# Minibinder design review: a bacterial nucleotidyl transferase domain protein

The target is a polymerase nucleotidyl transferase domain-containing protein from bacteria.

Target sequence: MTPLDQYSRIINDLCEKHKVKRLYAFGSVLTDKFSETSDIDFMVDFDSIDLQQYADNYFSLKFALEETLHRRVDLLEERALKNPFFKKAVEGQRRLIYGS

Starting binder sequence: NLKRRVERALGERVAIHILDNTRAQLPGASLEDIKAFVKTMIRGFVKRSLNLTPAEIDEAVEIGFDYADREFGLDRYLSQ

Computed backbone of the complex, before any changes:
């Protein structure tokens, strides 16, 4: 049970529209430290997107999530994770929001 | 002024995500290609975060690129 549950349908529609294969939440949104001023951290894996369209797709999703959730969103692409300790920590404490 | 607006909107967090996404999309690419893609990412951001004319968008991309390079240094960032 997370603050995101009430937005599940809208988030799913946004993910489908923006070629999201999988979306995870991680960080404070999954903890008791989450507050009215907290950003929400998402990790995303996109389906194949032409490089020409990538920037518009990425930022369209980011800002649509911010508008839906009424706060700043960090949208981190899963393939951009290079630090193995950070990657392992996130993988152990993330929650699948969209996809399989 | 435009510079202040762009740098305030971009910030450290968005700049880092742009650089991370660029690395993910262009593994092993030349520095020139990487810089071009970073500008494409900045263009996508400023178009959606600021209400800019087409002429202002081109200037904002250069401002955002200079900010990201100044604050993080593309060479240092890419050698991580």
């Amino acid at each position: 049970m997370t603050p995101l549950d009430q937005y599940s349908r809208i988030i799913n529609d946004l993910c489908e529209k923006h070629k999201v294969k999988r979306l995870y939440a991680f960080g404070s949104v999954l903890t008791d430290k989450f507050s009215e001023t907290s950003d929400i951290d998402f990790m995303v894996d996109f389906d194949s997107i032409d490089l020409q369209q990538y920037a518009d797709n990425y930022f369209s999703l980011k800002f649509a999530l911010e508008e839906t959730l009424h706060r700043r969103v960090d949208l981190l692409e899963e393939r951009a994770l290079k630090n193995p300790f950070f990657k392992k920590a996130v993988e152990g404490q993330r929650r699948l929001i969209y996809g399989s | 002024n435009l510079k202040r607006r762009v740098e305030r909107a971009l910030g450290e967090r968005v700049a880092i995500h742009i650089l991370d996404n660029t690395r993910a999309q262009l593994p092993g690419a030349s520095l020139e290609d990487i810089k071009a893609f970073v500008k494409t990412m900045i263009r996508g951001f400023v178009k959606r975060s600021l209400n800019l004319t087409p002429a202002e968008i081109d200037e904002a991309v250069e401002i955002g690129f200079d900010y990201a390079d100044r604050e993080f240094g593309l060479d240092r960032y890419l050698s991580q």

All structures and binding changes described here are computational predictions, not experimental observations.

## Design 1: p.Gly44Trp

Gly44, on binder helix 3, only grazes target Ala55, Asp56 and Phe59. With tryptophan there, predicted affinity is far lower than for the starting design. No reliable bound structure emerges, probably because the indole ring cannot fit where the helix runs so close to the target.

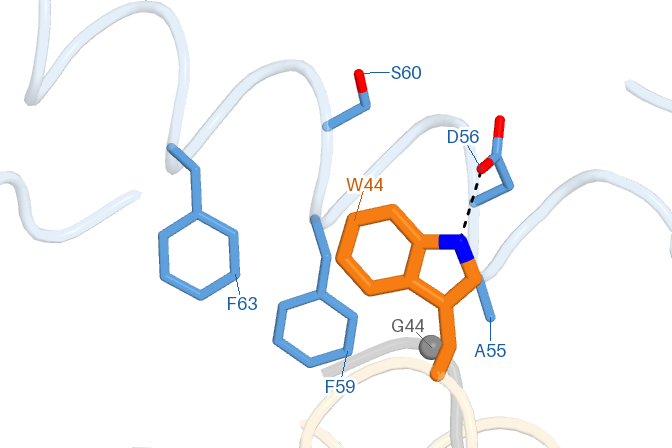
Close-up of p.Gly44Trp, with the old residue in gray, the new one in orange, and target Ala55, Asp56, Phe59, Ser60 and Phe63 in blue. Only one of the repeated predictions is pictured each time, with dashes for its possible hydrogen bonds; the discussion ignores those that don't recur across predictions.

## Design 2: p.Arg48Ala

Alanine replaces binder Arg48, which lies against target Phe59, Ser60 and Phe63. Predicted affinity is lower, so arginine stays. The binder cannot be placed with confidence, but a methyl group presumably leaves bare much of the surface that arginine covers.

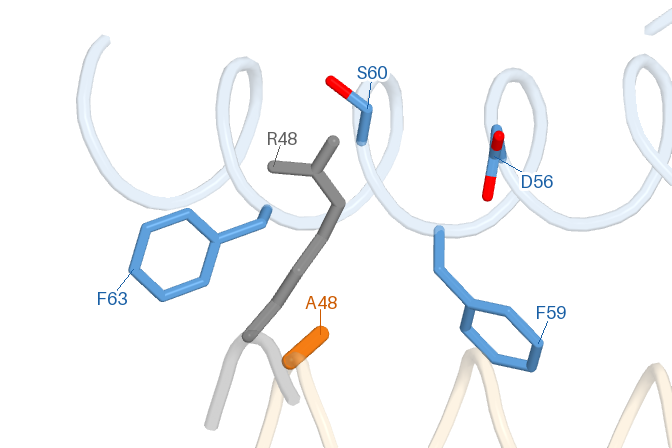
The p.Arg48Ala site with target Asp56, Phe59, Ser60 and Phe63.

## Design 3: p.Leu26Lys and p.Phe37Tyr

Binder loop residue Leu26 brushes target Leu51, while Phe37 on helix 3 rests on target Leu51 and Tyr54. Mutating both gives a far lower predicted affinity, and neither change is kept. The modelled complex is too uncertain to read. A charge or hydroxyl may be costly beside this hydrophobic patch, but the two effects cannot be separated.

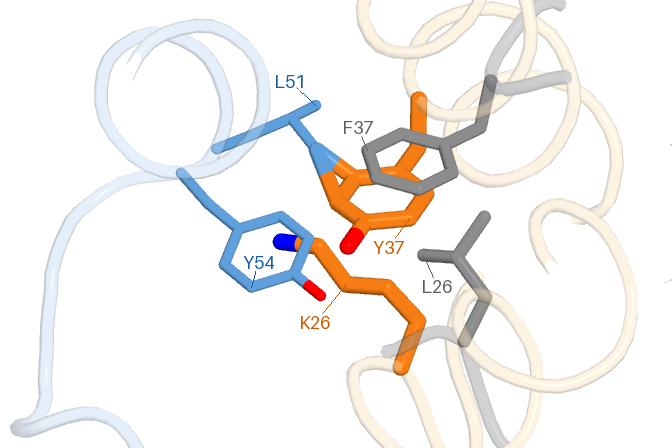
Mutations p.Leu26Lys and p.Phe37Tyr beside target Leu51 and Tyr54.

## Design 4: p.Gln25Leu

Gln25, on binder helix 2, contacts target Leu51 and Tyr54 and hydrogen-bonds to target Glu77. Predicted affinity is far higher with leucine, making this the best design so far.

Leu25 gives up the hydrogen bond but keeps the packing, and binder Asn21 now hydrogen-bonds to target Tyr54 and touches target Glu77. A nonpolar side chain likely suits these greasy neighbours better than an amide, which must shed water to be buried.

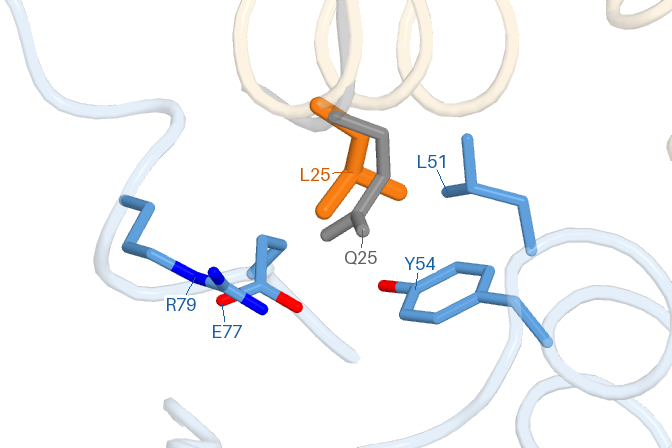
The p.Gln25Leu site with target Leu51, Tyr54, Glu77 and Arg79.

## Design 5: p.Arg48Tyr

In the best design so far, binder Arg48 lies along target Asp56, Phe59, Ser60 and Phe63, forming a salt bridge with the aspartate. Tyrosine lowers predicted affinity and is dropped.

The ring reaches the same residues but cannot form the salt bridge, suggesting that charge matters here. Binder Val14, His17 and Asn21 also lose interactions, which may contribute.

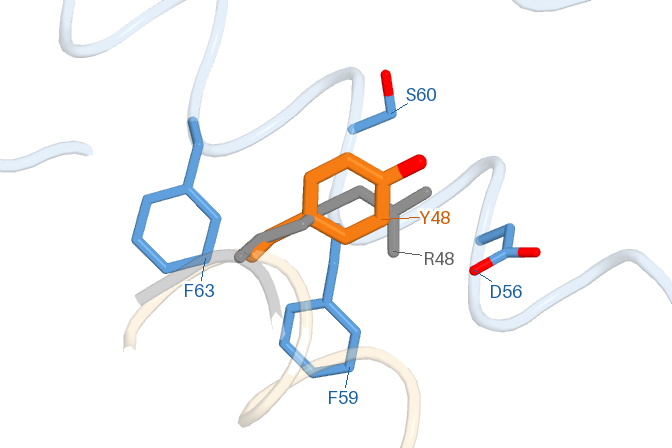
Target Asp56, Phe59, Ser60 and Phe63 around p.Arg48Tyr.

## Design 6: p.Ser49Trp

Binder Ser49, on helix 3, sits against target Phe63. When it becomes tryptophan, predicted affinity is far lower, so serine remains. There is no dependable bound structure to inspect; crowding plausibly outweighs any benefit of pairing aromatic rings.

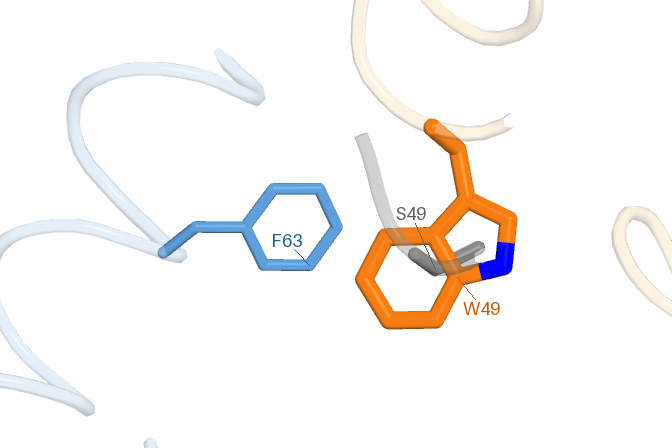
Mutation p.Ser49Trp next to target Phe63.

## Design 7: p.Asn21Ile

Isoleucine replaces binder Asn21, the helix 2 residue that hydrogen-bonds to target Tyr54 and touches target Glu77. The result is a far higher predicted affinity, and Ile21 is carried forward with Leu25.

Ile21 nestles against target Tyr54, Tyr58 and Glu77. Covering the tyrosine rings with hydrocarbon is probably worth more than the lost hydrogen bond. Nearby, binder His17 trades its contact with target Asp74 for target Leu76 and a hydrogen bond to the target's Leu75 backbone, while binder Val14 leaves target Phe59.

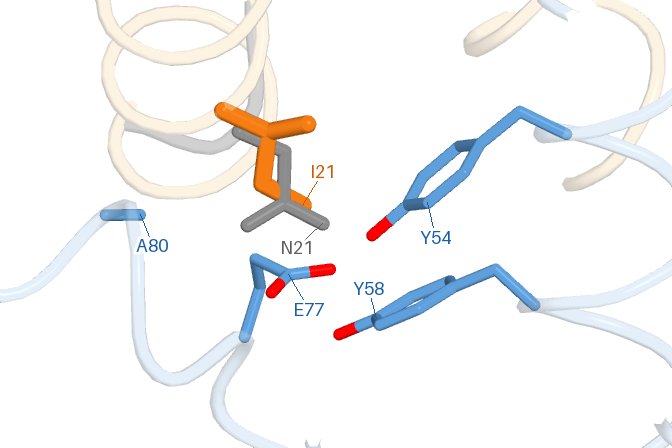
The p.Asn21Ile site with target Tyr54, Tyr58, Glu77 and Ala80.

## Design 8: p.Gly44Ala

This mutation adds a methyl group to binder Gly44, which scarcely reaches target Asp56 and Phe59. Predicted affinity is higher, and Ala44 joins the best design so far.

Alanine meets target Ala55, Asp56 and Phe59. It likely fills a gap too small for tryptophan and steadies the helix better than glycine. Binder Val14 regains target Phe59, although binder His17 loses its bond to the target backbone.

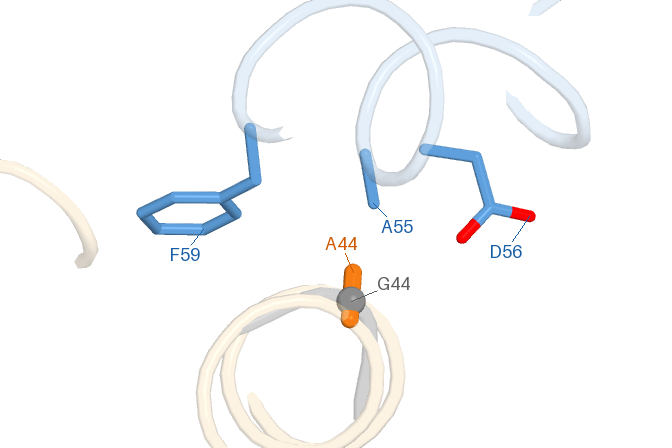
Target Ala55, Asp56 and Phe59 around p.Gly44Ala.

## Design 9: p.Met41Phe

Met41, on binder helix 3, lies among target Tyr54, Ala55 and Phe59. Phenylalanine makes predicted affinity far lower and is not kept.

The ring retains those partners and adds target Tyr58. Binder His17 recovers its backbone bond, but binder Arg13 loses target Asp39 and Asp74, and binder Val14 loses target Phe59. A rigid ring may shift the docking where flexible methionine adapts.

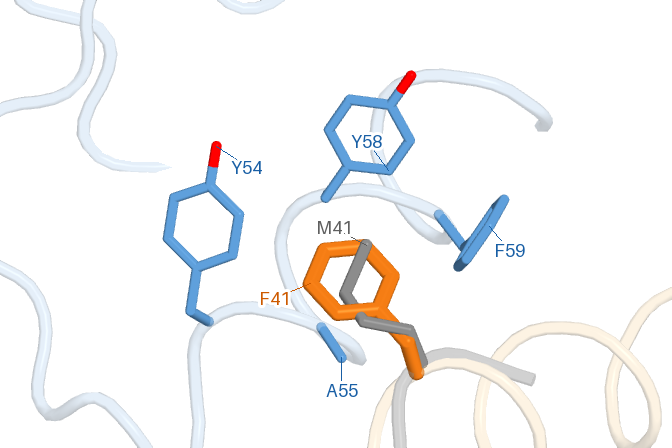
The p.Met41Phe site with target Tyr54, Ala55, Tyr58 and Phe59.

## Design 10: p.Arg23Glu and p.Ala44Ile

Binder Arg23, on helix 2, skims target Lys82, and binder Ala44 contacts target Ala55, Asp56 and Phe59. Together the mutations lower predicted affinity, so both are dropped.

Glu23 rests against the lysine, and Ile44 keeps alanine's partners. Glutamate should suit a positive neighbour, making isoleucine's bulk the likelier problem, though neither mutation is tested alone.

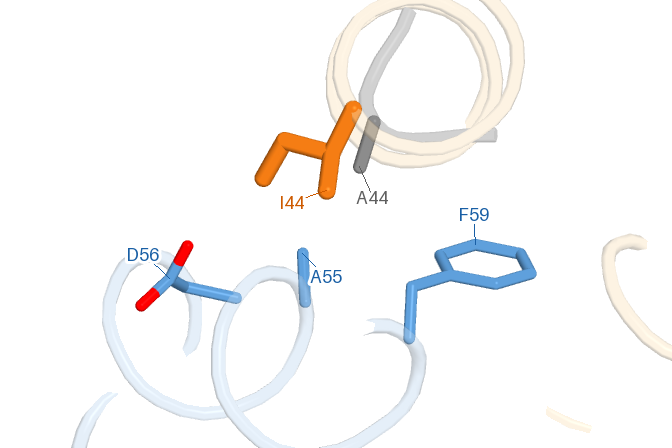
Mutation p.Ala44Ile with target Ala55, Asp56 and Phe59.

## Design 11: p.Phe37Thr

Threonine replaces binder Phe37, which covers target Leu51 and Tyr54. Predicted affinity comes out lower, and phenylalanine stays.

Thr37 reaches only the leucine. Binder Thr40 picks up target Gln52, while binder Ala44 loses target Asp56 and Phe59. A short, polar side chain probably supplies too little hydrophobic bulk.

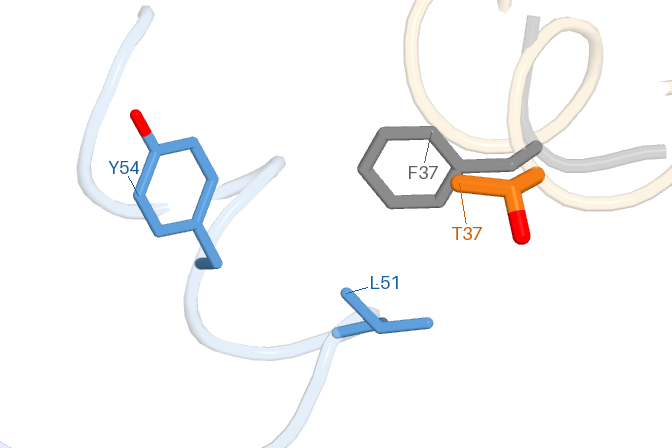
Target Leu51 and Tyr54 beside p.Phe37Thr.

## Design 12: p.Thr40Ile

Binder Thr40, on helix 3, makes marginal contact with target Ala55. Isoleucine leaves predicted affinity essentially unchanged and is not adopted. Its contact is just as faint, suggesting that this position contributes little.

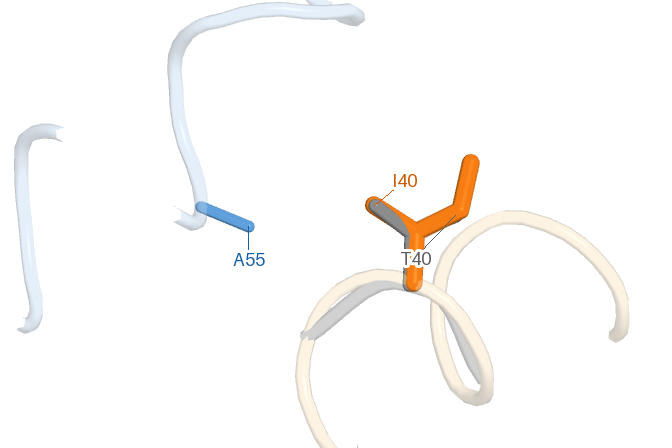
Mutation p.Thr40Ile near target Ala55.

## Design 13: p.His17Asn and p.Ile34Arg

Binder His17, on helix 2, leans on target Leu76; binder Ile34, on helix 3, has no consistent target partner. Predicted affinity is higher for the pair, and both are carried forward.

Asn17 hydrogen-bonds to target Asp74, while Arg34 still lacks a steady contact. Binder Met41 gains target Tyr58, but binder Arg13 loses its salt bridge to target Asp39, and binder Ala44 loses target Phe59. The new hydrogen bond may help, as may an indirect effect of arginine, so neither mutation earns sole credit.

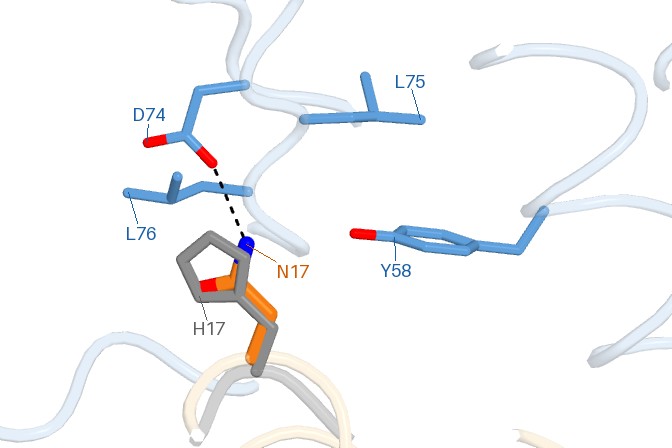
The p.His17Asn site with target Tyr58, Asp74, Leu75 and Leu76.

## Design 14: p.Phe45Tyr

This mutation adds a hydroxyl to binder Phe45, which presses against target Phe59 and Phe63. Predicted affinity is about the same, so phenylalanine remains. Tyrosine keeps the same partners, suggesting that the ring does the work.

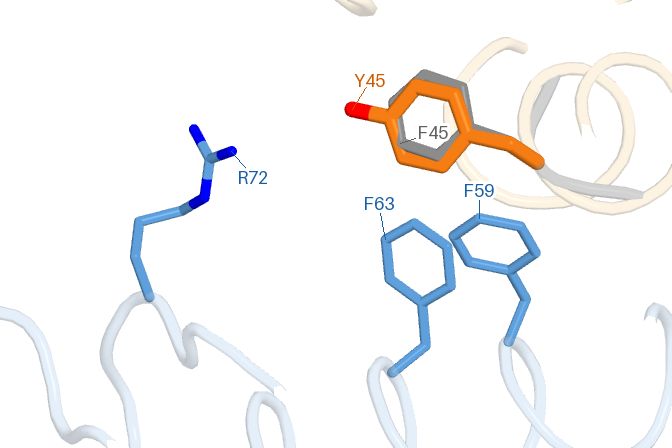
Target Phe59, Phe63 and Arg72 around p.Phe45Tyr.

## Design 15: p.Arg48Lys

Lysine replaces binder Arg48, which pairs with target Asp56 and spans target Phe59, Ser60 and Phe63. Predicted affinity holds steady, and arginine is retained. Lysine preserves both packing and salt bridge, which likely explains why it is tolerated where alanine and tyrosine are not.

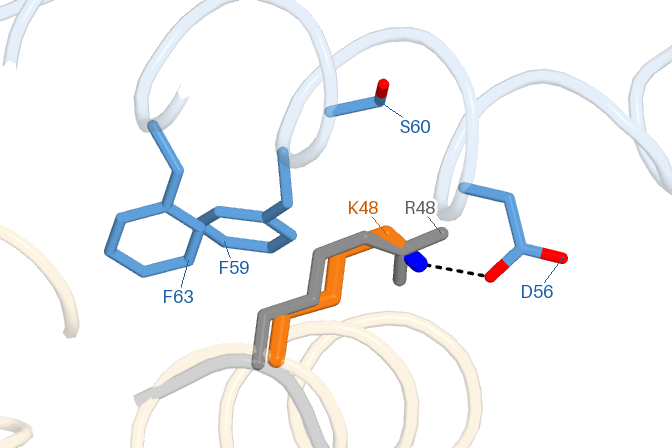
Mutation p.Arg48Lys with target Asp56, Phe59, Ser60 and Phe63.

## Design 16: p.Phe37Met

Binder Phe37, still against target Leu51 and Tyr54, becomes methionine. There is no appreciable change in predicted affinity, and phenylalanine is kept. Like threonine, methionine contacts only the leucine, so losing the tyrosine contact cannot alone explain threonine's result. Hydrophobic bulk seems more important than aromaticity.

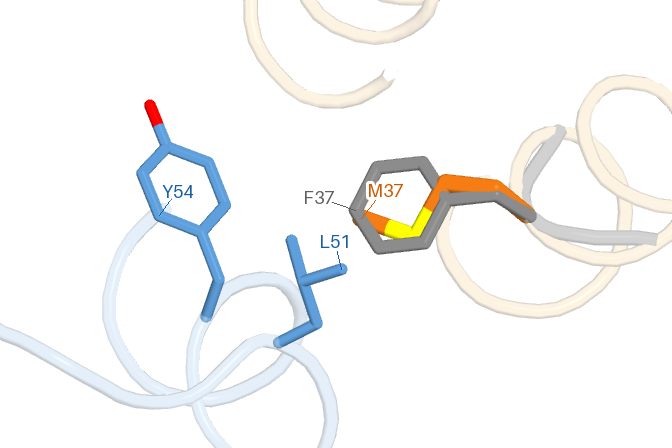
The p.Phe37Met site with target Leu51 and Tyr54.

## The resulting binder

Design 13 is the best overall, with a far higher predicted affinity than the start. It carries p.His17Asn, p.Asn21Ile, p.Gln25Leu, p.Ile34Arg and p.Gly44Ala.

Final binder sequence: NLKRRVERALGERVAINILDITRALLPGASLEDRKAFVKTMIRAFVKRSLNLTPAEIDEAVEIGFDYADREFGLDRYLSQ

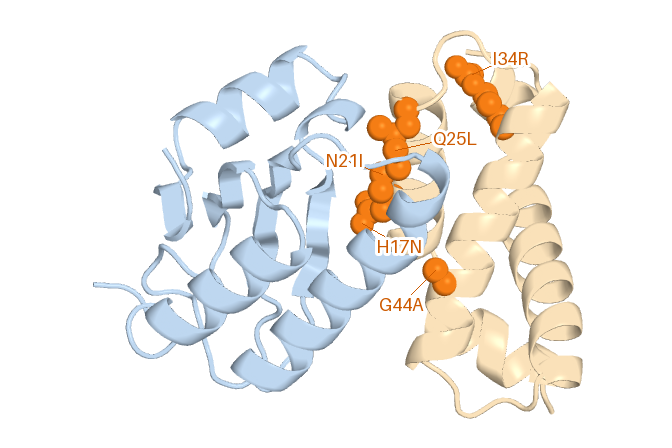
The whole final complex, with the target in pale blue, the binder in pale orange and side chains that differ from the start as orange spheres.

## What this target wants from a binder

The predictions favor hydrophobic coverage of target Leu51, Tyr54, Tyr58, Phe59 and Phe63. On binder helix 2, the largest gains come from aliphatic side chains at 21 and 25, even at the expense of hydrogen bonds. Binder Arg13 and Asn17 provide polar partners for target Asp74, although Asn17 is tested only alongside Arg34.

On binder helix 3, the predictions favor a sizeable nonpolar residue at 37, flexible methionine at 41, small alanine at 44, phenylalanine or tyrosine at 45, and a long, positive side chain at 48 facing target Asp56. They disfavor tryptophan at 44 or 49, phenylalanine at 41, threonine at 37, and uncharged alanine or tyrosine at 48. Binder Lys26 with Tyr37, and Glu23 with Ile44, are disfavored as pairs.